Designing a nanobody against a PucR family transcriptional regulator

The target was a PucR family transcriptional regulator from an Acidimicrobiia bacterium, possibly a single domain of it.

Target sequence: MLGGIIEYDERKDGRLLETLRVYFEANCSQQDAADQLFVHHKTVRYRLTRIEELSGLDLSKHEDRINLDLALKVQSVMDVLAAGV

Starting nanobody, numbered sequentially along the chain: QVQLVESGGGLVQAGGSLTLSCVASGRTSSIRDMGWFRQAPGKEREFVAAIDLRTGDLNYADSVKGRFTISRDDAKNTVYLQMNSLKPEETAVYYCAAYVVYREGGLIIRKNYWGQGTQVTVSS

Structure prediction before any mutation:
């Protein structure tokens, strides 16, 4: 689910995953996410479109938002476990 | 902690130019982006410009494109905003801001830091 997004970010030095996390933290507000990320709101909209393309999911759908947010939370736990020695 | 200090604000006539500076200190290696916001009396704070310090990517608000230029001096941890062709409606307090990302205790921390603001007044 997140694999294409992670690969894009690594290959392009991109910020899609970060943008998606901030978008959900901002209660799915593109404007609030843009303000927090220090970018124009059109940049957030572009990145969210790329996220949809790479994940095959539709952020306008509640189920797809839940699945992506859950995947982000699982990834965060995996990252903590890998760092916690 | 990151501290941000703005300078370069002042009074300028419409059509004039002004350069703002922002010096960052403290945990500056954790800064991902630096940029500028502004707030006019009675209005919400709005994005002006930012630079991604890792990639050099620039972002501008539509209202300032072509007139404002953001740049940096990495050796001095300083970001500049060159403002040309200033308009009276651009009278505002301009804030330097930093988007910071770091690890602490296995967690990724994301935090915004703000300077004190510098007044820019554009007279007609």
């Amino acid at each position: 689910m997140l694999g294409g997004i992670i690969e894009y970010d690594e290959r392009k030095d991109g910020r899609l995953l970060e943008t998606l996390r901030v978008y959900f933290e901002a209660n799915c507000s593109q404007q609030d996410a843009a303000d927090q990320l220090f970018v124009h709101h059109k940049t957030v909209r572009y990145r969210l479109t790329r996220i949809e393309e790479l994940s095959g999911l539709d952020l306008s759908k509640h189920e797809d938002r839940i699945n992506l947010d859950l995947a982000l939370k699982v990834q965060s736990v995996m990252d903590v476990l890998a760092a916690g020695v | 902690q990151v501290q941000l200090v703005e300078s370069g604000g002042g009074l300028v006539q419409a059509g004039g130019s002004l350069t703002l500076s922002c010096v960052a200190s403290g945990r500056t290696s954790s800064i991902r982006d630096m940029g500028w916001f502004r707030q006019a009396p009675g209005k919400e704070r709005e994005f002006v410009a930012a630079i991604d310090l890792r990639t050099g990517d620039l972002n501008y608000a539509d209202s300032v494109k072509g007139r404002f230029t953001i740049s940096r001096d990495d050796a001095k941890n300083t970001v500049y905003l060159q403002m040309n062709s200033l308009k009276p409606e651009e009278t505002a307090v301009y804030y330097c801001a930093a988007y910071v990302v770091y690890r602490e205790g296995g967690l990724i921390i994301r935090k915004n830091y703000w300077g004190q603001g510098t007044q820019v007044t554009v007279s007609s």

All structures and binding effects here are computed estimates, which only experiments could confirm.

The first step changed leucine 53 to arginine in the nanobody's CDR2 loop. The starting design, our initial template, had no reliable docked position, so the leucine's contacts were unknown. The mutation was predicted to impair binding. The variant could not be placed either, leaving no structural explanation.

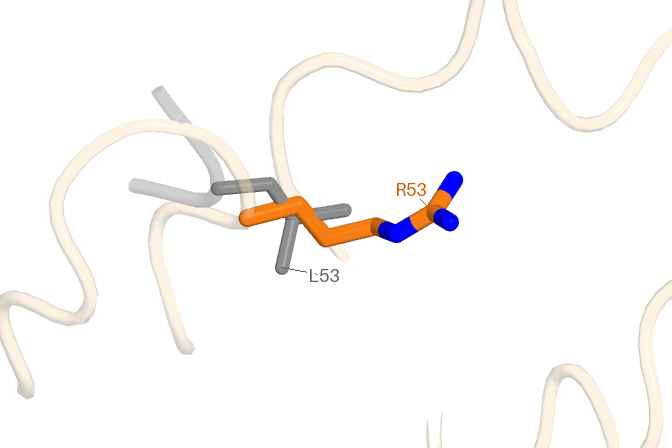
Leucine 53 to arginine, with no target residue near enough to draw; close-ups show the old side chain in gray, the new in orange and target residues in blue. In every panel, a dashed line is a polar contact in that particular model; a bond that most other predictions lack is treated as absent in the text.

Next door, we changed aspartate 52 to asparagine, again without knowing what the old residue touched. This was predicted to impair binding. The docking stayed uncertain, though the lost negative charge may have mattered.

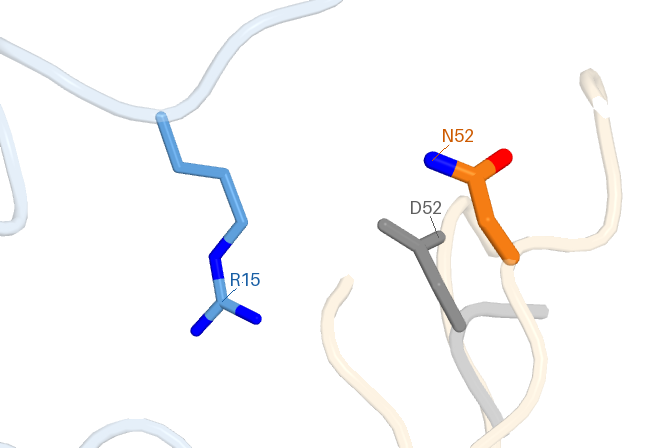
Aspartate 52 to asparagine, with the target's Arg15.

The third step took asparagine 59 to glutamine, another CDR2 residue with unknown partners. Binding was predicted to improve, and this design, which docked credibly, became the template. Gln59 lay against the target's Val39 and hydrogen-bonded to Thr43 and the backbone of His40. One extra methylene probably brought the amide within reach of them.

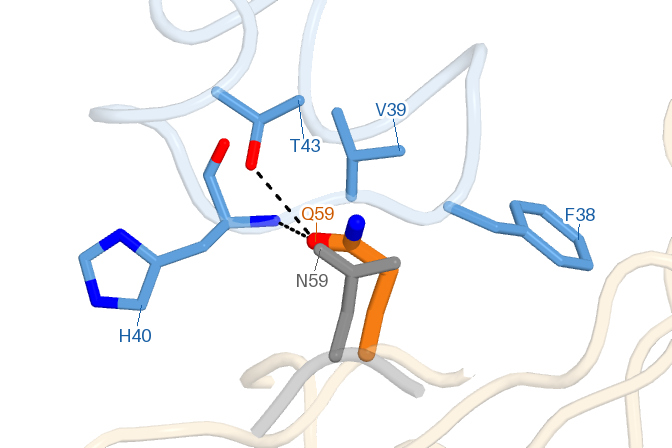
Asparagine 59 to glutamine, with the target's Phe38, Val39, His40 and Thr43.

In CDR1 we changed aspartate 33 to tyrosine. The aspartate formed a salt bridge with the target's Arg15 and touched its Phe38. The mutation was predicted to impair binding severely, and the docking became unreliable. A bulky neutral ring could not replace the charge pairing and may have crowded the site.

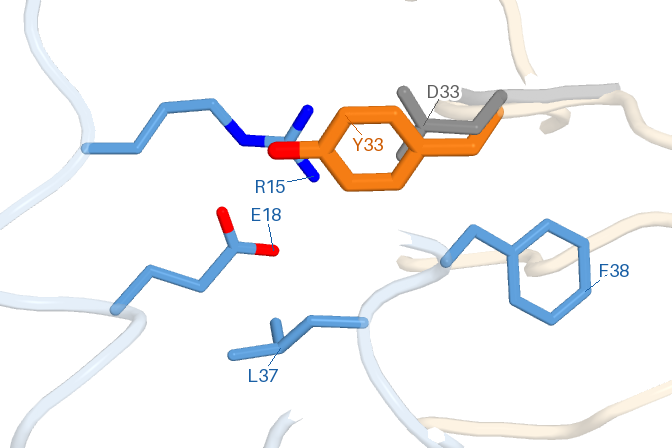
Aspartate 33 to tyrosine, laid onto the template's pose, with the target's Arg15, Glu18, Leu37 and Phe38.

Then came aspartate 52 to glutamate. In the template, Asp52 also made a salt bridge with the target's Arg15. Predicted binding was essentially unchanged, so we kept the aspartate. Glutamate preserved the bridge and leaned against the arginine. Together with the asparagine result, this suggested that charge mattered more here than length.

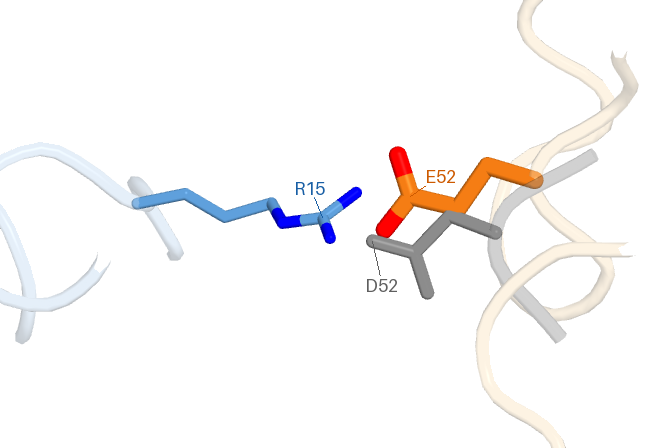
Aspartate 52 to glutamate, with the target's Arg15.

At the base of CDR3, we changed alanine 97 to proline, where the alanine rested against the target's Phe38. This made little difference to predicted binding, and the template stood. Proline kept the contact, so either compact nonpolar residue seemed to fit.

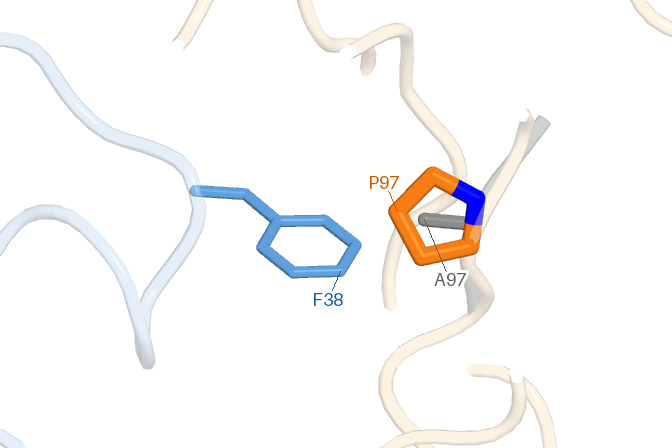
Alanine 97 to proline, with the target's Phe38.

The seventh step was glutamine 59 to arginine, replacing the residue that engaged the target's Val39, His40 and Thr43. It was predicted to impair binding sharply. No dependable pose remained, perhaps because the long, charged side chain could not reproduce the amide's hydrogen bonds.

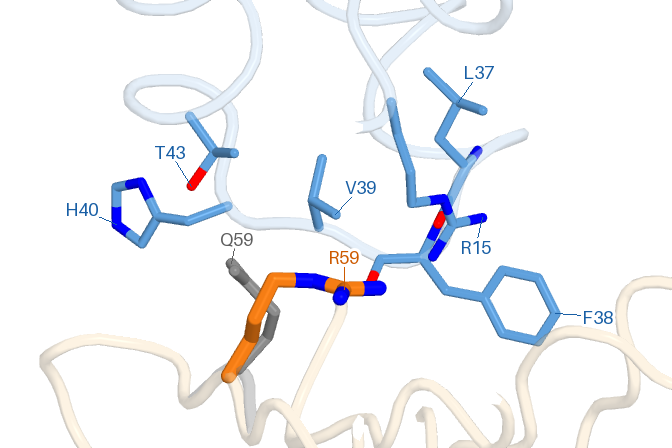
Glutamine 59 to arginine, laid onto the template's pose, with target residues including Val39, His40 and Thr43.

Four mutations then came together: aspartate 33 to phenylalanine, arginine 54 to glutamine, threonine 55 to valine and tyrosine 99 to proline. Asp33 met the target's Arg15 and Phe38, while Arg54 and Thr55 only grazed its Asp13. Tyr99, in CDR3, hydrogen-bonded to the target's Glu18 and lay against it, Leu37 and Phe38. The set was predicted to impair binding greatly, and the docking was lost. No single mutation could be blamed, although an aromatic ring at 33 had already been costly alone.

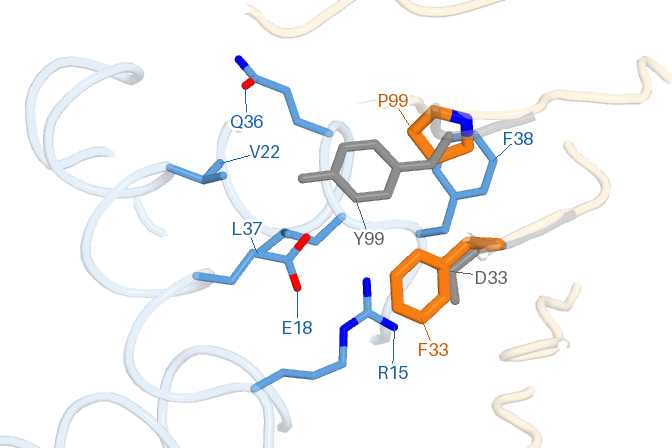
Tyrosine 99 to proline and aspartate 33 to phenylalanine, laid onto the template's pose, with target residues including Arg15, Glu18, Leu37 and Phe38.

We returned to the contact with the target's Val39, His40 and Thr43, changing glutamine 59 to serine. Binding was predicted to suffer badly, with no trustworthy pose. Serine and asparagine were presumably too short, and arginine too long or unsuitably charged. Gln59 stayed.

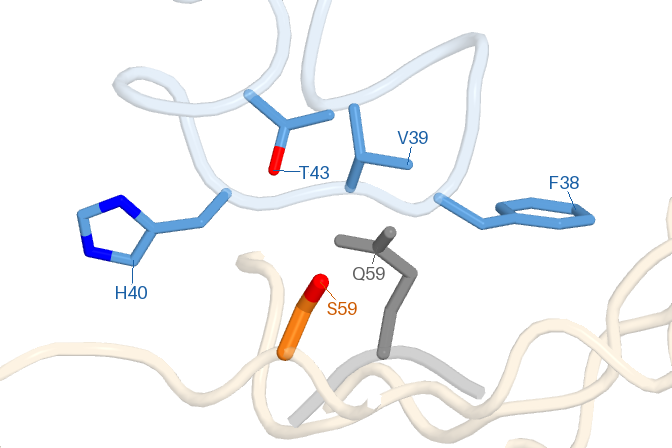
Glutamine 59 to serine, with the target's Phe38, Val39, His40 and Thr43.

The tenth step changed isoleucine 108 to leucine in CDR3, where the isoleucine just brushed the target's Arg21. This was predicted to improve binding and gave us a new template. Leucine touched Arg21 just as lightly. Elsewhere, the nanobody's Phe37 gained contact with the target's Asp35, and its Tyr99 lost contact with Leu37. These shifts did not clearly explain the gain.

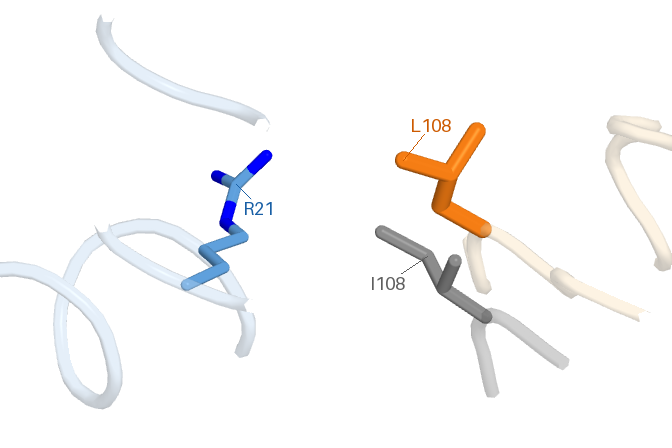
Isoleucine 108 to leucine, with the target's Arg21.

Next was tyrosine 99 to methionine. The tyrosine still hydrogen-bonded to the target's Glu18 and pressed against it and Phe38. The mutation was predicted to improve binding greatly, and we carried it forward. Methionine gave up Glu18 and nestled against Leu37 and Phe38. Shedding the rigid ring may have relieved crowding, outweighing the lost hydrogen bond.

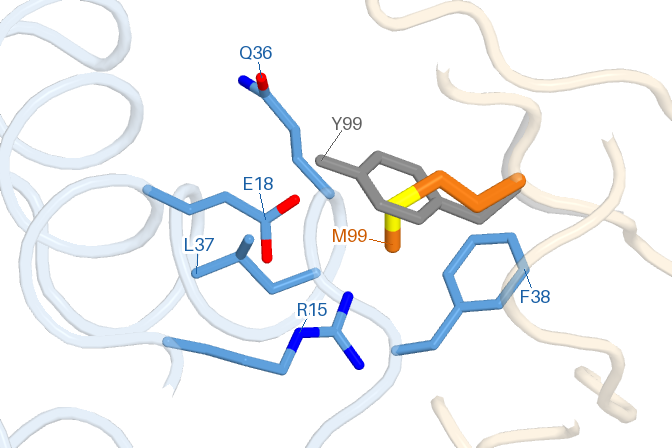
Tyrosine 99 to methionine, with target residues including Glu18, Leu37 and Phe38.

We then changed methionine 99 to alanine, trimming the side chain that met the target's Leu37 and Phe38. Binding was predicted to improve, and this became the template. Alanine touched only Phe38, but the nanobody's Val101 and Leu108 now reached the target's Glu18. There were apparent costs: the nanobody's Asp33 came near the like-charged Glu18, its Arg110 lost Val22 and a salt bridge to Glu25, and its Gln59 fitted less snugly against Thr43. Less bulk at 99 probably let CDR3 settle closer to the helix carrying Glu18.

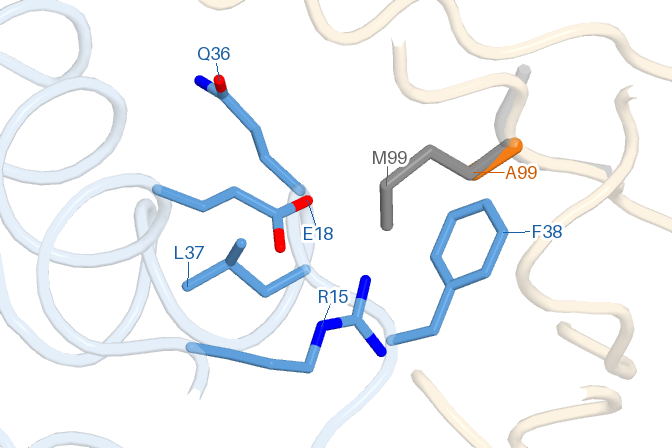
Methionine 99 to alanine, with target residues including Glu18, Leu37 and Phe38.

Further along CDR3 we tried tyrosine 102 to proline, at a position with no lasting target contact. Predicted binding hardly moved, and we kept the tyrosine. Proline made no steady contact either, consistent with a position outside the interface.

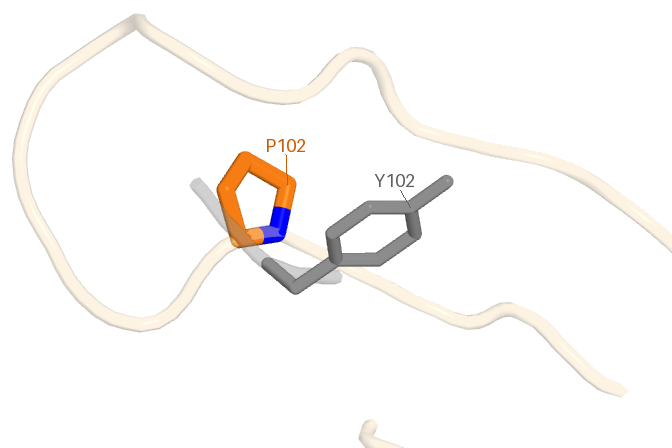
Tyrosine 102 to proline, with no target residue near enough to draw.

The fourteenth step was arginine 54 to lysine. By now the arginine formed a salt bridge with the target's Asp13. The swap was predicted to leave binding about the same and was not adopted. Lysine kept the bridge and lay against Asp13, while the nanobody's Trp114 lost touch with Phe38. Either positive charge appeared to serve.

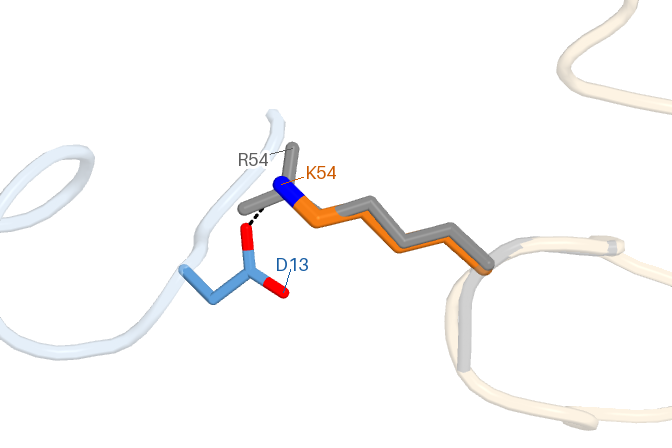
Arginine 54 to lysine, with the target's Asp13.

In CDR1 we changed serine 29 to phenylalanine, where the serine had no persistent partner on the target. The predicted effect on binding was negligible, and the template stayed. The ring found no partner either.

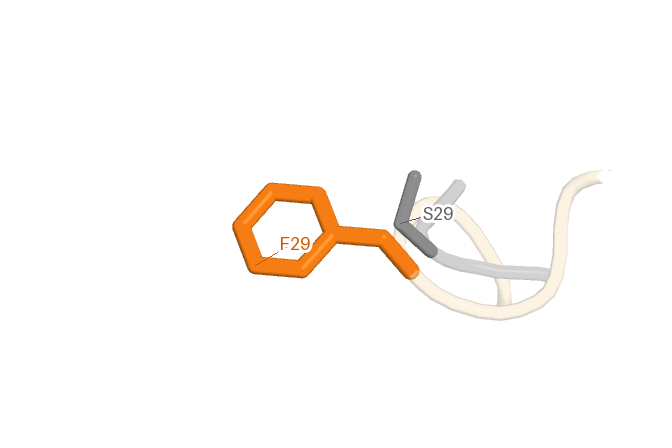
Serine 29 to phenylalanine, with no target residue near enough to draw.

Another step combined serine 29 to phenylalanine, serine 30 to phenylalanine, glycine 106 to alanine and leucine 108 to proline. Neither serine had a steady target contact. The backbone of Gly106 hydrogen-bonded to the target's Ser76, while Leu108 lay against Leu17 and Glu18, its backbone bonded to Arg21. The combination was predicted to improve binding, and we kept it.

The phenylalanines remained without partners, and Pro108 preserved the leucine's contacts. Ala106 touched the target's Gln75, and its backbone now bonded to Asp79. The nanobody's Arg103 gained a salt bridge with Glu10, and its Leu107 reached Leu17 and Gln75. Alanine and proline may have stiffened CDR3 into a suitable shape, but no one mutation could take the credit.

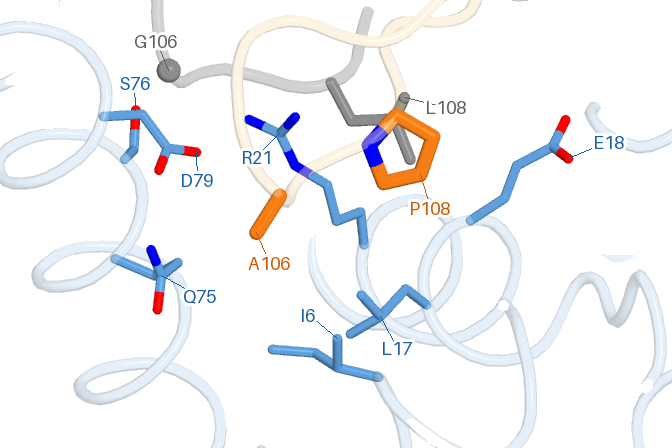
Leucine 108 to proline and glycine 106 to alanine, with target residues including Leu17, Glu18, Arg21, Gln75, Ser76 and Asp79.

That design was the best overall, with a confidently modelled interface and far better predicted binding than the start. It carried the new residues Phe29, Phe30, Gln59, Ala99, Ala106 and Pro108.

Final nanobody: QVQLVESGGGLVQAGGSLTLSCVASGRTFFIRDMGWFRQAPGKEREFVAAIDLRTGDLQYADSVKGRFTISRDDAKNTVYLQMNSLKPEETAVYYCAAAVVYREGALPIRKNYWGQGTQVTVSS

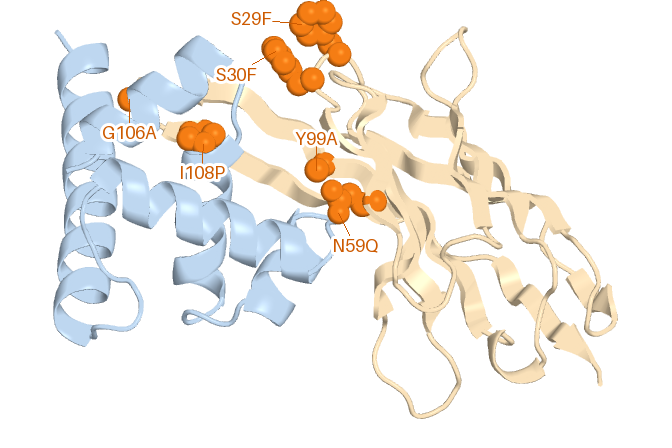
The final complex, with the target in pale blue, the nanobody in pale orange and side chains that differ from the start as orange spheres.

So what did this target want? The predictions favored a nonpolar cradle for its Phe38, built from the nanobody's Phe37, Phe47, Ala50 and Trp114, with compact residues at 97 and 99. They favored glutamine at 59 to reach the target's Val39, His40 and Thr43, acidic residues at 33 and 52 facing its Arg15, and a positive charge at 54 facing its Asp13. In CDR3, the favored design set Ala106, Leu107 and Pro108 against the target's helices around Leu17 and Gln75, and paired Arg103 and Arg110 with its Glu10 and Glu18, though those arginines were never varied. The predictions argued against an aromatic ring at 33, a bulky side chain at 99, losing the charge at 52, arginine at 53, and asparagine, serine or arginine at 59.